A minibinder against Gp37 from Oxalobacteraceae

The starting design was an 82-residue minibinder that laid its second helix across the strands and adjoining loops of its target, the Gp37 protein from Oxalobacteraceae.

Starting design: SRERGKFKVEMEKNSDLAIALMKQRSKEFAKESGSEVKLTEISVDEGGKRTFEVDVIFPKKNGINVLLFIHQLQLLNRVKDN

Target: MTRSSVRTVAILDDVVTKLIAEIPDMPAELFPENPAAYRLNHPKGALLLSFPGSQFDALVRSGQNVPAKAGCSRPQARTIGLTITVVLRQLNGRDGAVDALDDVRDALRGFRPSGCRSDLEFVAERFLGEMEGNWQYAVDLVTTVWDGAAAQT

Co-folded model of the target and the binder:
């Protein structure tokens, strides 16, 4: 079975791999499917990547940046949303939280997951909450792909 | 010991599936974590955006899990924005 566009999971895996390589002092993984079962086993925190969704633009006209191929529909611009949840232990974690946010920005600035048309673009950083010295922030990012395009030549 | 948290989750117009998923995941989270979760729709704005209050009573040891659960609910809205 051959697919004509990059798989979303492959993009997620590339970002997790990049985070692991660049931020070795905290684990990185996909956001838990079951929050109730999640256990933070690291003394500092964790980076949890999620895919909140995509937006699709109108179909790209033939002849711009992606050649039409026999048997293929015209590709569609797809903006892929990504969110990294930054989980931090410690009551003095606000200073550690802003440092972790800086680390995520440094790690991912200029990074282009395989098959993407663009480097990751940072959209927002948001405070999610604090309970019992556990702080959570979110970093929102986007990238783009041509959905439905064969590999560019 | 148990704690209480109140959180807000916003849902766009035409988000009936996301709201149904929020209710389902809230029931699952409550059962699996030993928590109590109450959802109350508290407002609808001029654009049809619906705001829910999520009221959670939970074992103190599960604070991290509650915050991840709330974040999971908030992500449902981002998938449904059109």
């Amino acid at each position: 079975m051959t697919r004509s566009s990059v798989r979303t999971v492959a993009i997620l895996d590339d970002v997790v791999t990049k985070l692991i390589a660049e931020i070795p002092d905290m684990p990185a993984e996909l956001f838990p499917e079951n929050p109730a079962a999640y256990r933070l086993n690291h003394p500092k925190g964790a980076l949890l990547l999620s895919f909140p969704g995509s937006q699709f633009d109108a179909l790209v006209r033939s002849g711009q940046n992606v050649p039409a191929k026999a048997g293929c529909s015209r590709p569609q611009a797809r903006t892929i949303g990504l969110t990294i949840t930054v989980v931090l232990r410690q009551l003095n974690g606000r200073d550690g939280a802003v440092d972790a946010l800086d680390d995520v920005r440094d790690a991912l600035r200029g990074f282009r997951p395989s098959g993407c048309r663009s480097d990751l673009e940072f959209v927002a950083e948001r405070f999610l909450g604090e309970m019992e010295g556990n702080w959570q922030y979110a970093v929102d990012l986007v990238t783009t792909v041509w959905d439905g395009a064969a590999a560019q030549t | 010991s148990r704690e209480r948290g109140k959180f807000k989750v916003e849902m766009e117009k035409n988000s009936d599936l996301a709201i149904a998923l929020m209710k389902q995941r809230s029931k699952e989270f409550a059962k699996e974590s030993g928590s109590e979760v109450k959802l109350t729709e508290i407002s609808v704005d001029e654009g049809g955006k619906r705001t829910f209050e999520v009221d959670v009573i939970f074992p103190k040891k599960n604070g991290i899990n509650v915050l991840l659960f709330i974040h999971q609910l908030q992500l449902l809205n981002r998938v449904k924005d059109n």

Along that helix, Ile64, Leu68 and His71 covered a largely hydrophobic target surface including Phe31, Tyr38, Leu48 and Leu128, while Leu67 lay against the target strand bearing Met131. The binder's first helix reached target Asn34, Pro35 and Ala36. All structures and binding outcomes here were computed, and none has been measured. Each mutant was built on, and compared with, the best design so far, the incumbent.

The first mutant carried Leu68Tyr, replacing a leucine nestled among target Phe31, Tyr38, Leu48 and Gln136. The predicted consequence for complex formation was a large loss, and the leucine stayed. The mutant could not be placed reliably on the target, perhaps because the pocket had no room for a rigid ring with a polar tip.

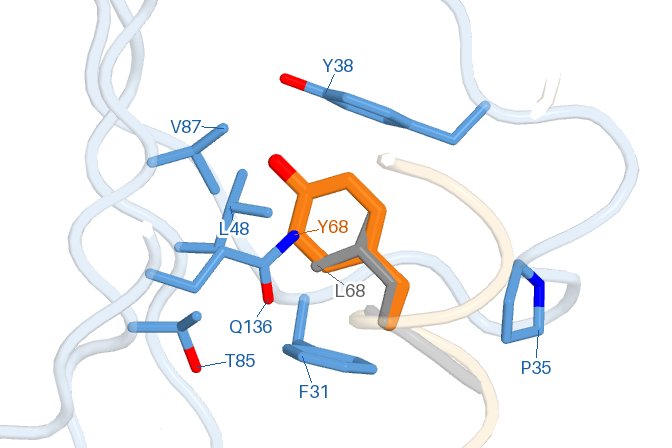
Leu68Tyr overlaid on the incumbent's pose, with the old side chain gray, the new one orange and target residues, including Phe31, Tyr38 and Leu48, blue. Throughout, dashed lines are the polar contacts of just the one model drawn; the discussion ignores those that don't recur across predictions.

Glu32Asp came with Leu67Tyr. The first-helix glutamate had hydrogen-bonded to target Asn34, and the leucine had rested on target Gly129, Glu130, Met131 and Gln136. With these replacements, binding was likely to be poorer, so neither was kept. The shorter Asp32 lost the hydrogen bond. Tyr67 reached target Leu128 and bonded to the Glu130 backbone, but binder Phe7 came off Met131 and binder Leu68 off Gln136. Either replacement could have been responsible.

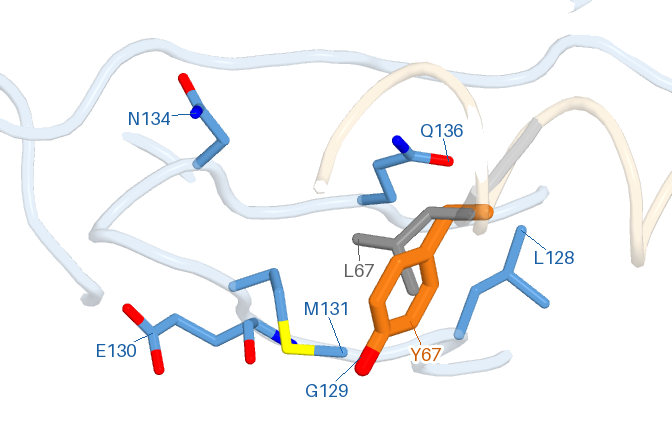
Leu67Tyr beside target Leu128, Gly129, Glu130, Met131 and Gln136.

Phe29Tyr and His71Gln changed a first-helix ring lying on target Pro35 and Ala36, and a histidine that touched target Phe31, Thr85 and Leu128 and hydrogen-bonded to the threonine. With the binder carrying both, its affinity was expected to rise, and this mutant became the incumbent. Tyr29 kept the same partners, while Gln71 kept the hydrogen bond but no longer pressed against Thr85. A flexible amide may have made that bond more comfortably, although the contacts changed little and neither replacement can be credited alone.

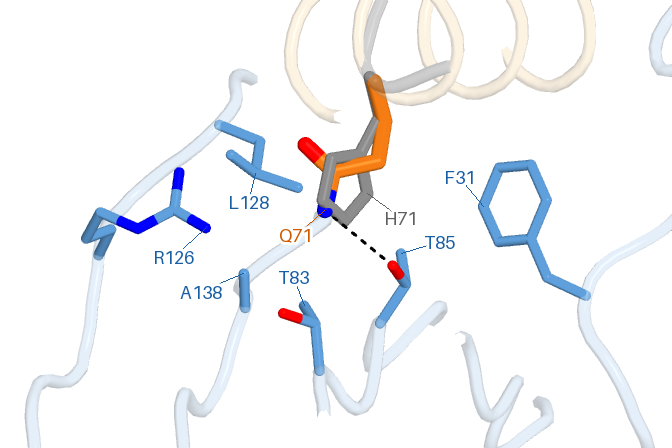
His71Gln among target Phe31, Thr85 and Leu128.

Gly5Met added a side chain to the binder's first strand, where glycine had only grazed target Met131. If tested, it was expected to come out about level with the incumbent, which was retained. Met5 settled against Met131, but binder Phe7 lost its contact there and binder Arg78 left target Pro52, suggesting that packing had merely been traded.

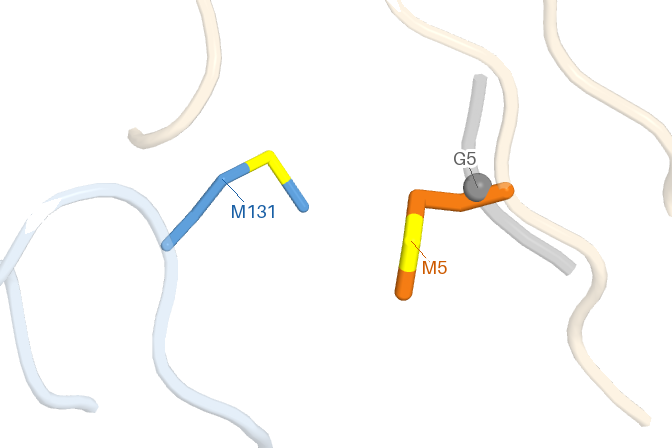
Gly5Met next to target Met131.

Arg25Asn, at a first-helix position without a consistent target partner, was paired with Gln71Trp, at the glutamine facing target Phe31, Thr85 and Leu128. The pair probably impaired binding severely and was dropped. Asn25 found no partner either. Trp71 kept a hydrogen bond to Thr85 and spread onto target Thr83 and Ala138, while binder Arg78 lost target Pro52. The contacts did not explain so large a setback, though the indole may have shifted the helix.

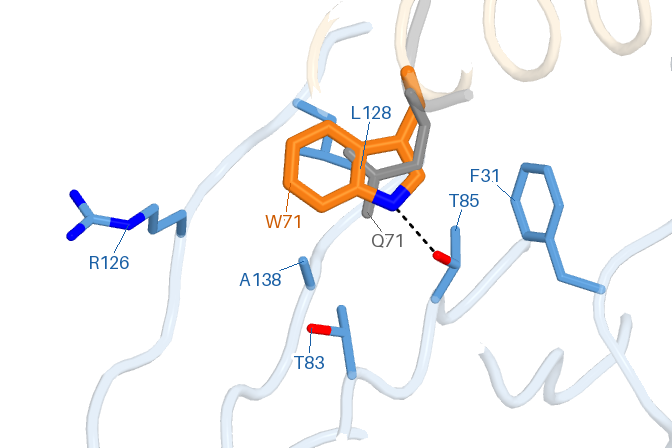
Gln71Trp with target Phe31, Thr83, Thr85, Leu128 and Ala138.

Gln72Leu replaced a second-helix glutamine that lay against target Phe31 and Pro35 and hydrogen-bonded to the Glu33 backbone. The modelled effect on complex formation was a loss, so glutamine remained. Leucine preserved the packing but could not make the bond, which probably accounted for the cost, even though binder Arg25 now bonded to that backbone.

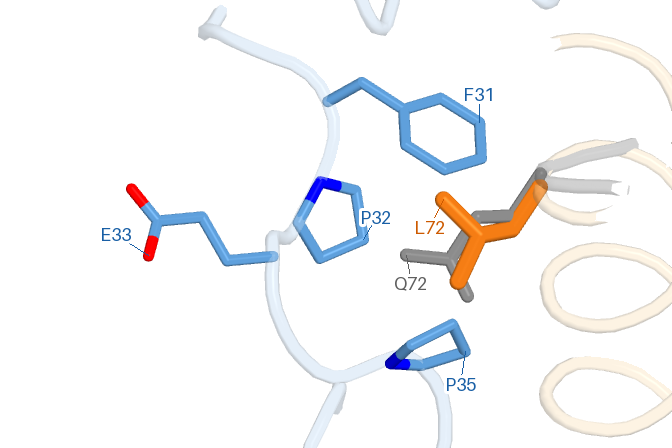
Gln72Leu beside target Phe31, Pro32, Glu33 and Pro35.

The next mutant combined Glu3Asp, in the first strand near the like-charged target Glu132, with Asn65Asp, at a second-helix asparagine bonded to the backbone of target Pro35, Ala36 and Tyr38. Once both were made, binding was likely to be far poorer, and the incumbent stood. No trustworthy bound arrangement emerged. Aspartate cannot donate hydrogen bonds to backbone carbonyls as asparagine does, which made position 65 the likelier cause, but it was not changed alone.

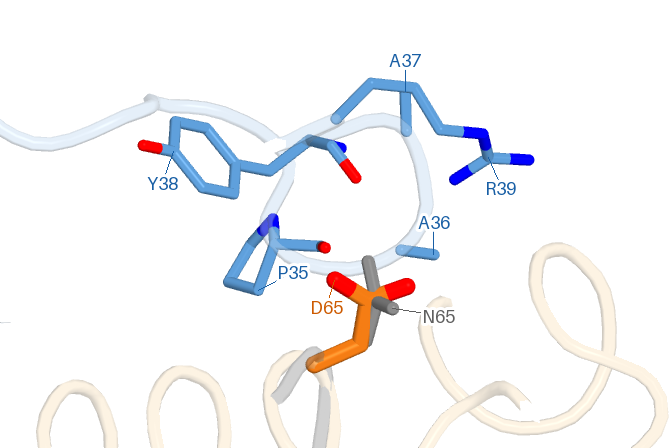
Asn65Asp overlaid on the incumbent's pose, near target Pro35, Ala36 and Tyr38.

Leu67Ile moved the branch point of the side chain lying along target Gly129 to Met131 and Gln136. In a binder carrying it, affinity was predicted to fall, and it was not adopted. Isoleucine kept all those neighbours and added target Leu128, so the contacts offered no clear reason. Branching beside the backbone may have suited the helix, or the close approach to Gly129, less well.

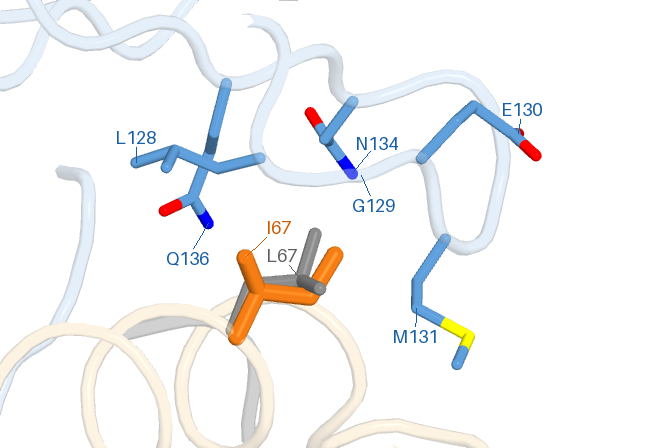
Leu67Ile against target Leu128 to Met131 and Gln136.

Leu68Trp returned to the leucine enclosed by target Phe31, Tyr38, Leu48 and Gln136. Put to a test, it was expected to finish far behind the incumbent, and it was set aside. As with tyrosine, no dependable placement was found, strengthening the inference that large aromatics did not fit.

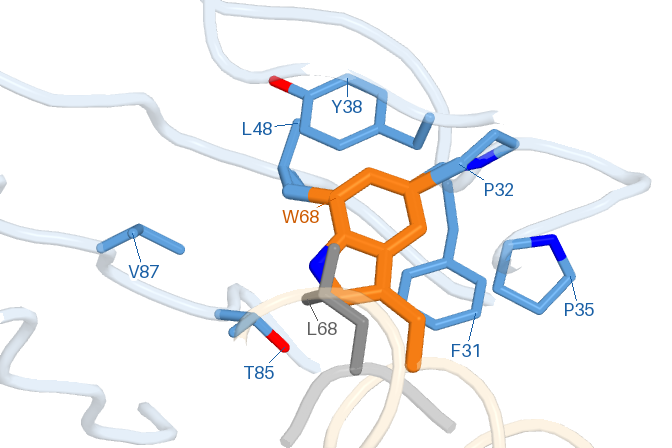
Leu68Trp overlaid on the incumbent's pose, among target Phe31, Tyr38, Leu48 and Val87.

Leu68Met put an unbranched chain into the same pocket. It probably weakened binding, though less than the aromatics had, and leucine again stayed. Methionine retained target Phe31, Tyr38 and Leu48 and reached Pro35 and Val87, but lost Gln136. The site seemed to favor leucine's compact shape as well as its hydrophobicity.

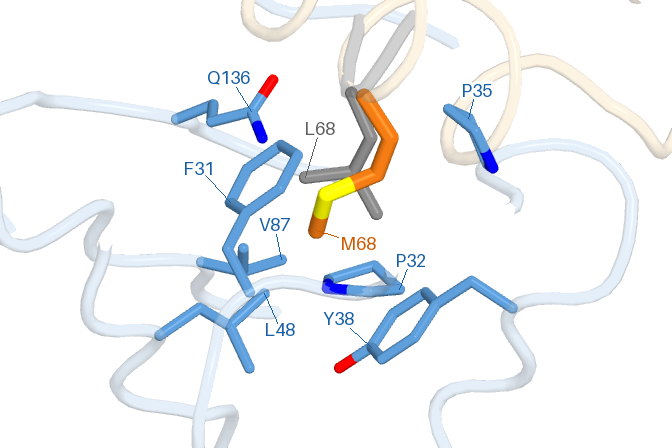
Leu68Met with target Phe31, Pro35, Tyr38, Leu48, Val87 and Gln136.

Tyr29Met and Arg78Trp replaced the ring on target Pro35 and Ala36 and a second-helix arginine that touched target Pro52, formed a salt bridge with Asp140 and sat near Arg126. The computed consequence for binding was no real difference, and neither was carried forward. Met29 held only Ala36, which binder Asn65 now also leaned on, and Trp78 covered target Pro52, Gly53, Ser54 and Gly81. New packing and relief of charge repulsion may have offset the lost salt bridge.

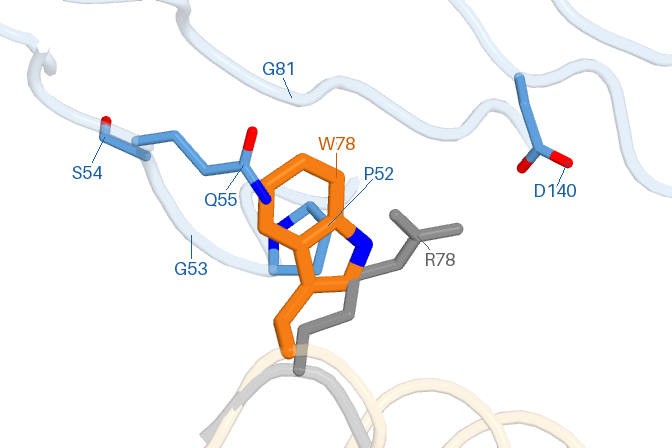
Arg78Trp near target Pro52, Gly53, Ser54, Gly81 and Asp140.

Gln74Arg changed a second-helix residue that had made no lasting contact with the target. With this replacement, binding was likely to be better, and the mutant became the incumbent. Arg74 hydrogen-bonded to the backbone of target Leu128, and binder Glu3 gained packing against target Glu132. Arginine's length presumably brought a donor within reach of the strand.

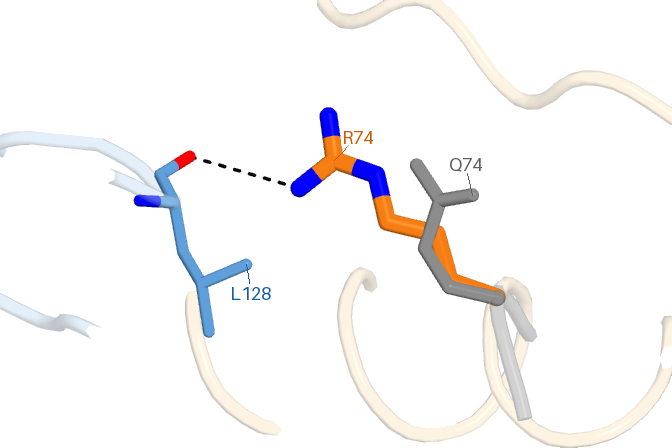
Gln74Arg beside target Leu128.

Leu67Trp enlarged the residue resting on target Gly129 to Met131 and Gln136. For a binder bearing it, affinity was expected to fall steeply, so the incumbent held. Tryptophan added target Leu128, but binder Arg74 lost its backbone bond there, and binder Leu68 and Glu3 lost their packing on Gln136 and Glu132, respectively. The ring may have propped the helix away from the strand.

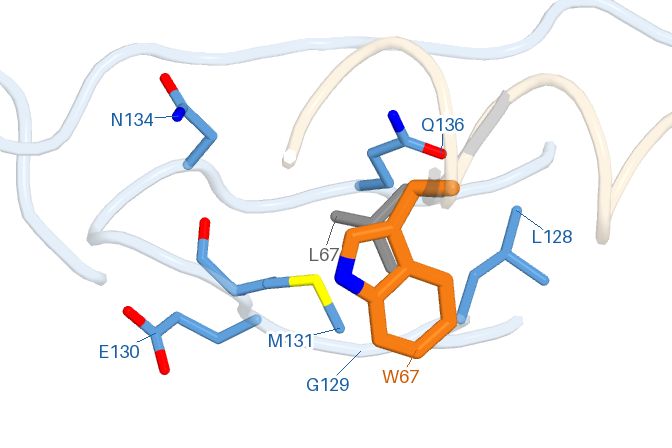
Leu67Trp against target Leu128 to Met131, Asn134 and Gln136.

Phe58Arg and Leu75Asn replaced a third-strand ring on target Met131 and a second-helix leucine on target Pro52 and Thr83. If tested, this mutant was expected to trail the incumbent, and it was not kept. Arg58 formed a salt bridge with target Glu132, and Asn75 bonded to target Ser50 while still touching Pro52. However, binder Gln71 and Arg74 lost their hydrogen bonds. The new polar contacts apparently did not repay those losses and the reduced hydrophobic cover.

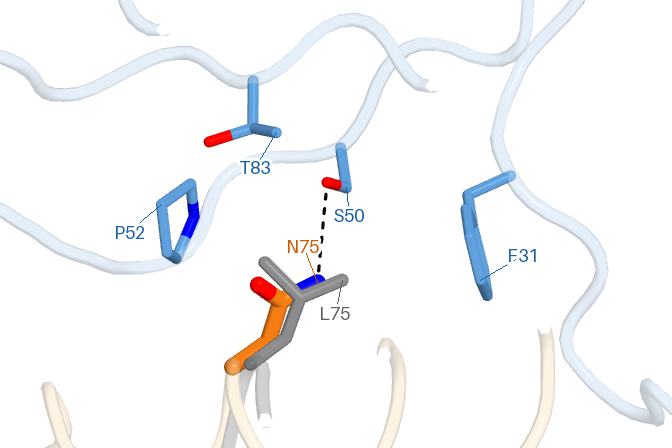
Leu75Asn among target Phe31, Ser50, Pro52 and Thr83.

Phe69Asn removed a second-helix ring that, in the incumbent, only brushed target Pro35. It probably impaired binding greatly and was rejected. The complex could not be modelled with confidence, which so slight a contact did not explain. The ring may have supported the binder's own fold, or asparagine may have destabilized the helix.

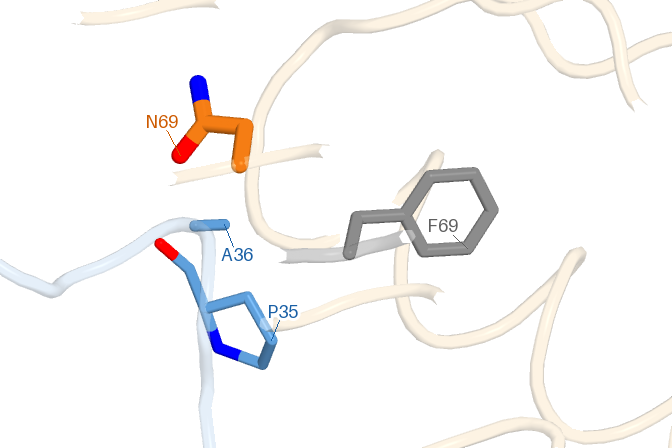
Phe69Asn overlaid on the incumbent's pose, beside target Pro35 and Ala36.

Tyr29Leu and Lys60Tyr changed the ring over target Pro35 and Ala36 and a loop lysine that by now only skimmed target Glu132. The predicted result for complex formation was a large loss, and neither was retained. Leu29 scarcely reached Ala36, while Tyr60 bonded to its backbone. Binder Lys61 traded its backbone bond to Glu132 for packing, and binder Val66 took over from Phe58 on target Met131. Both a rearranged loop and the missing ring could have contributed.

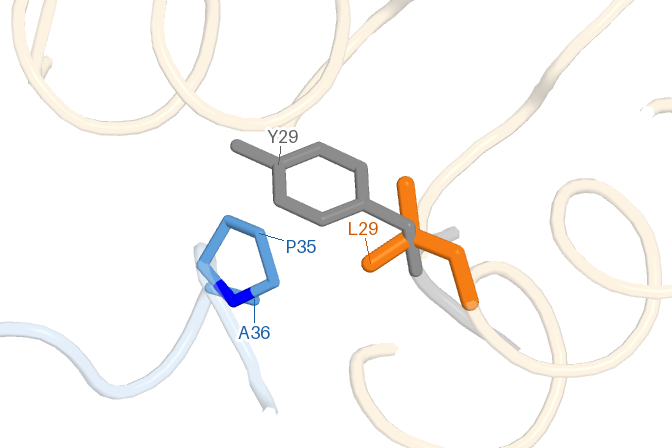
Tyr29Leu next to target Pro35 and Ala36.

The best design overall carried Phe29Tyr, His71Gln and Gln74Arg, and was predicted to bind far better than the start, with a confidently modelled interface.

Final design: SRERGKFKVEMEKNSDLAIALMKQRSKEYAKESGSEVKLTEISVDEGGKRTFEVDVIFPKKNGINVLLFIQQLRLLNRVKDN

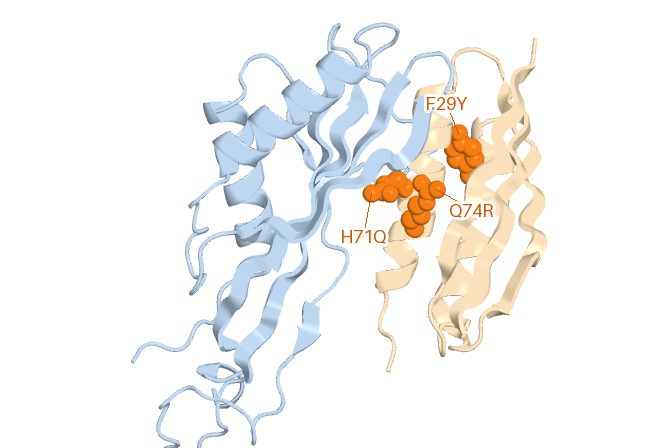
The final complex, with the target pale blue, the binder pale orange and side chains that differ from the start as orange spheres.

Against this target, the predictions favored a second helix with closely fitting hydrophobic residues, above all leucines at binder positions 67 and 68, supported by Ile64 and Leu75. Around these they favored hydrogen-bond donors: Asn65, Gln72 and Arg74 for the target's backbone, and Gln71 for its Thr85. Phenylalanine was preferred to asparagine at 69 despite little target contact. The evidence for binder Tyr29, Phe58, Asn65, Gln71 and Leu75 came only from paired replacements, and Ile64 was never varied. Positions 5 and 78 appeared more tolerant, the latter also judged from a pair. The predictions argued against large aromatics at 67, 68 and possibly 71, against removing donors aimed at the target's backbone, and against assuming that a side chain fits better because it touches more of the target.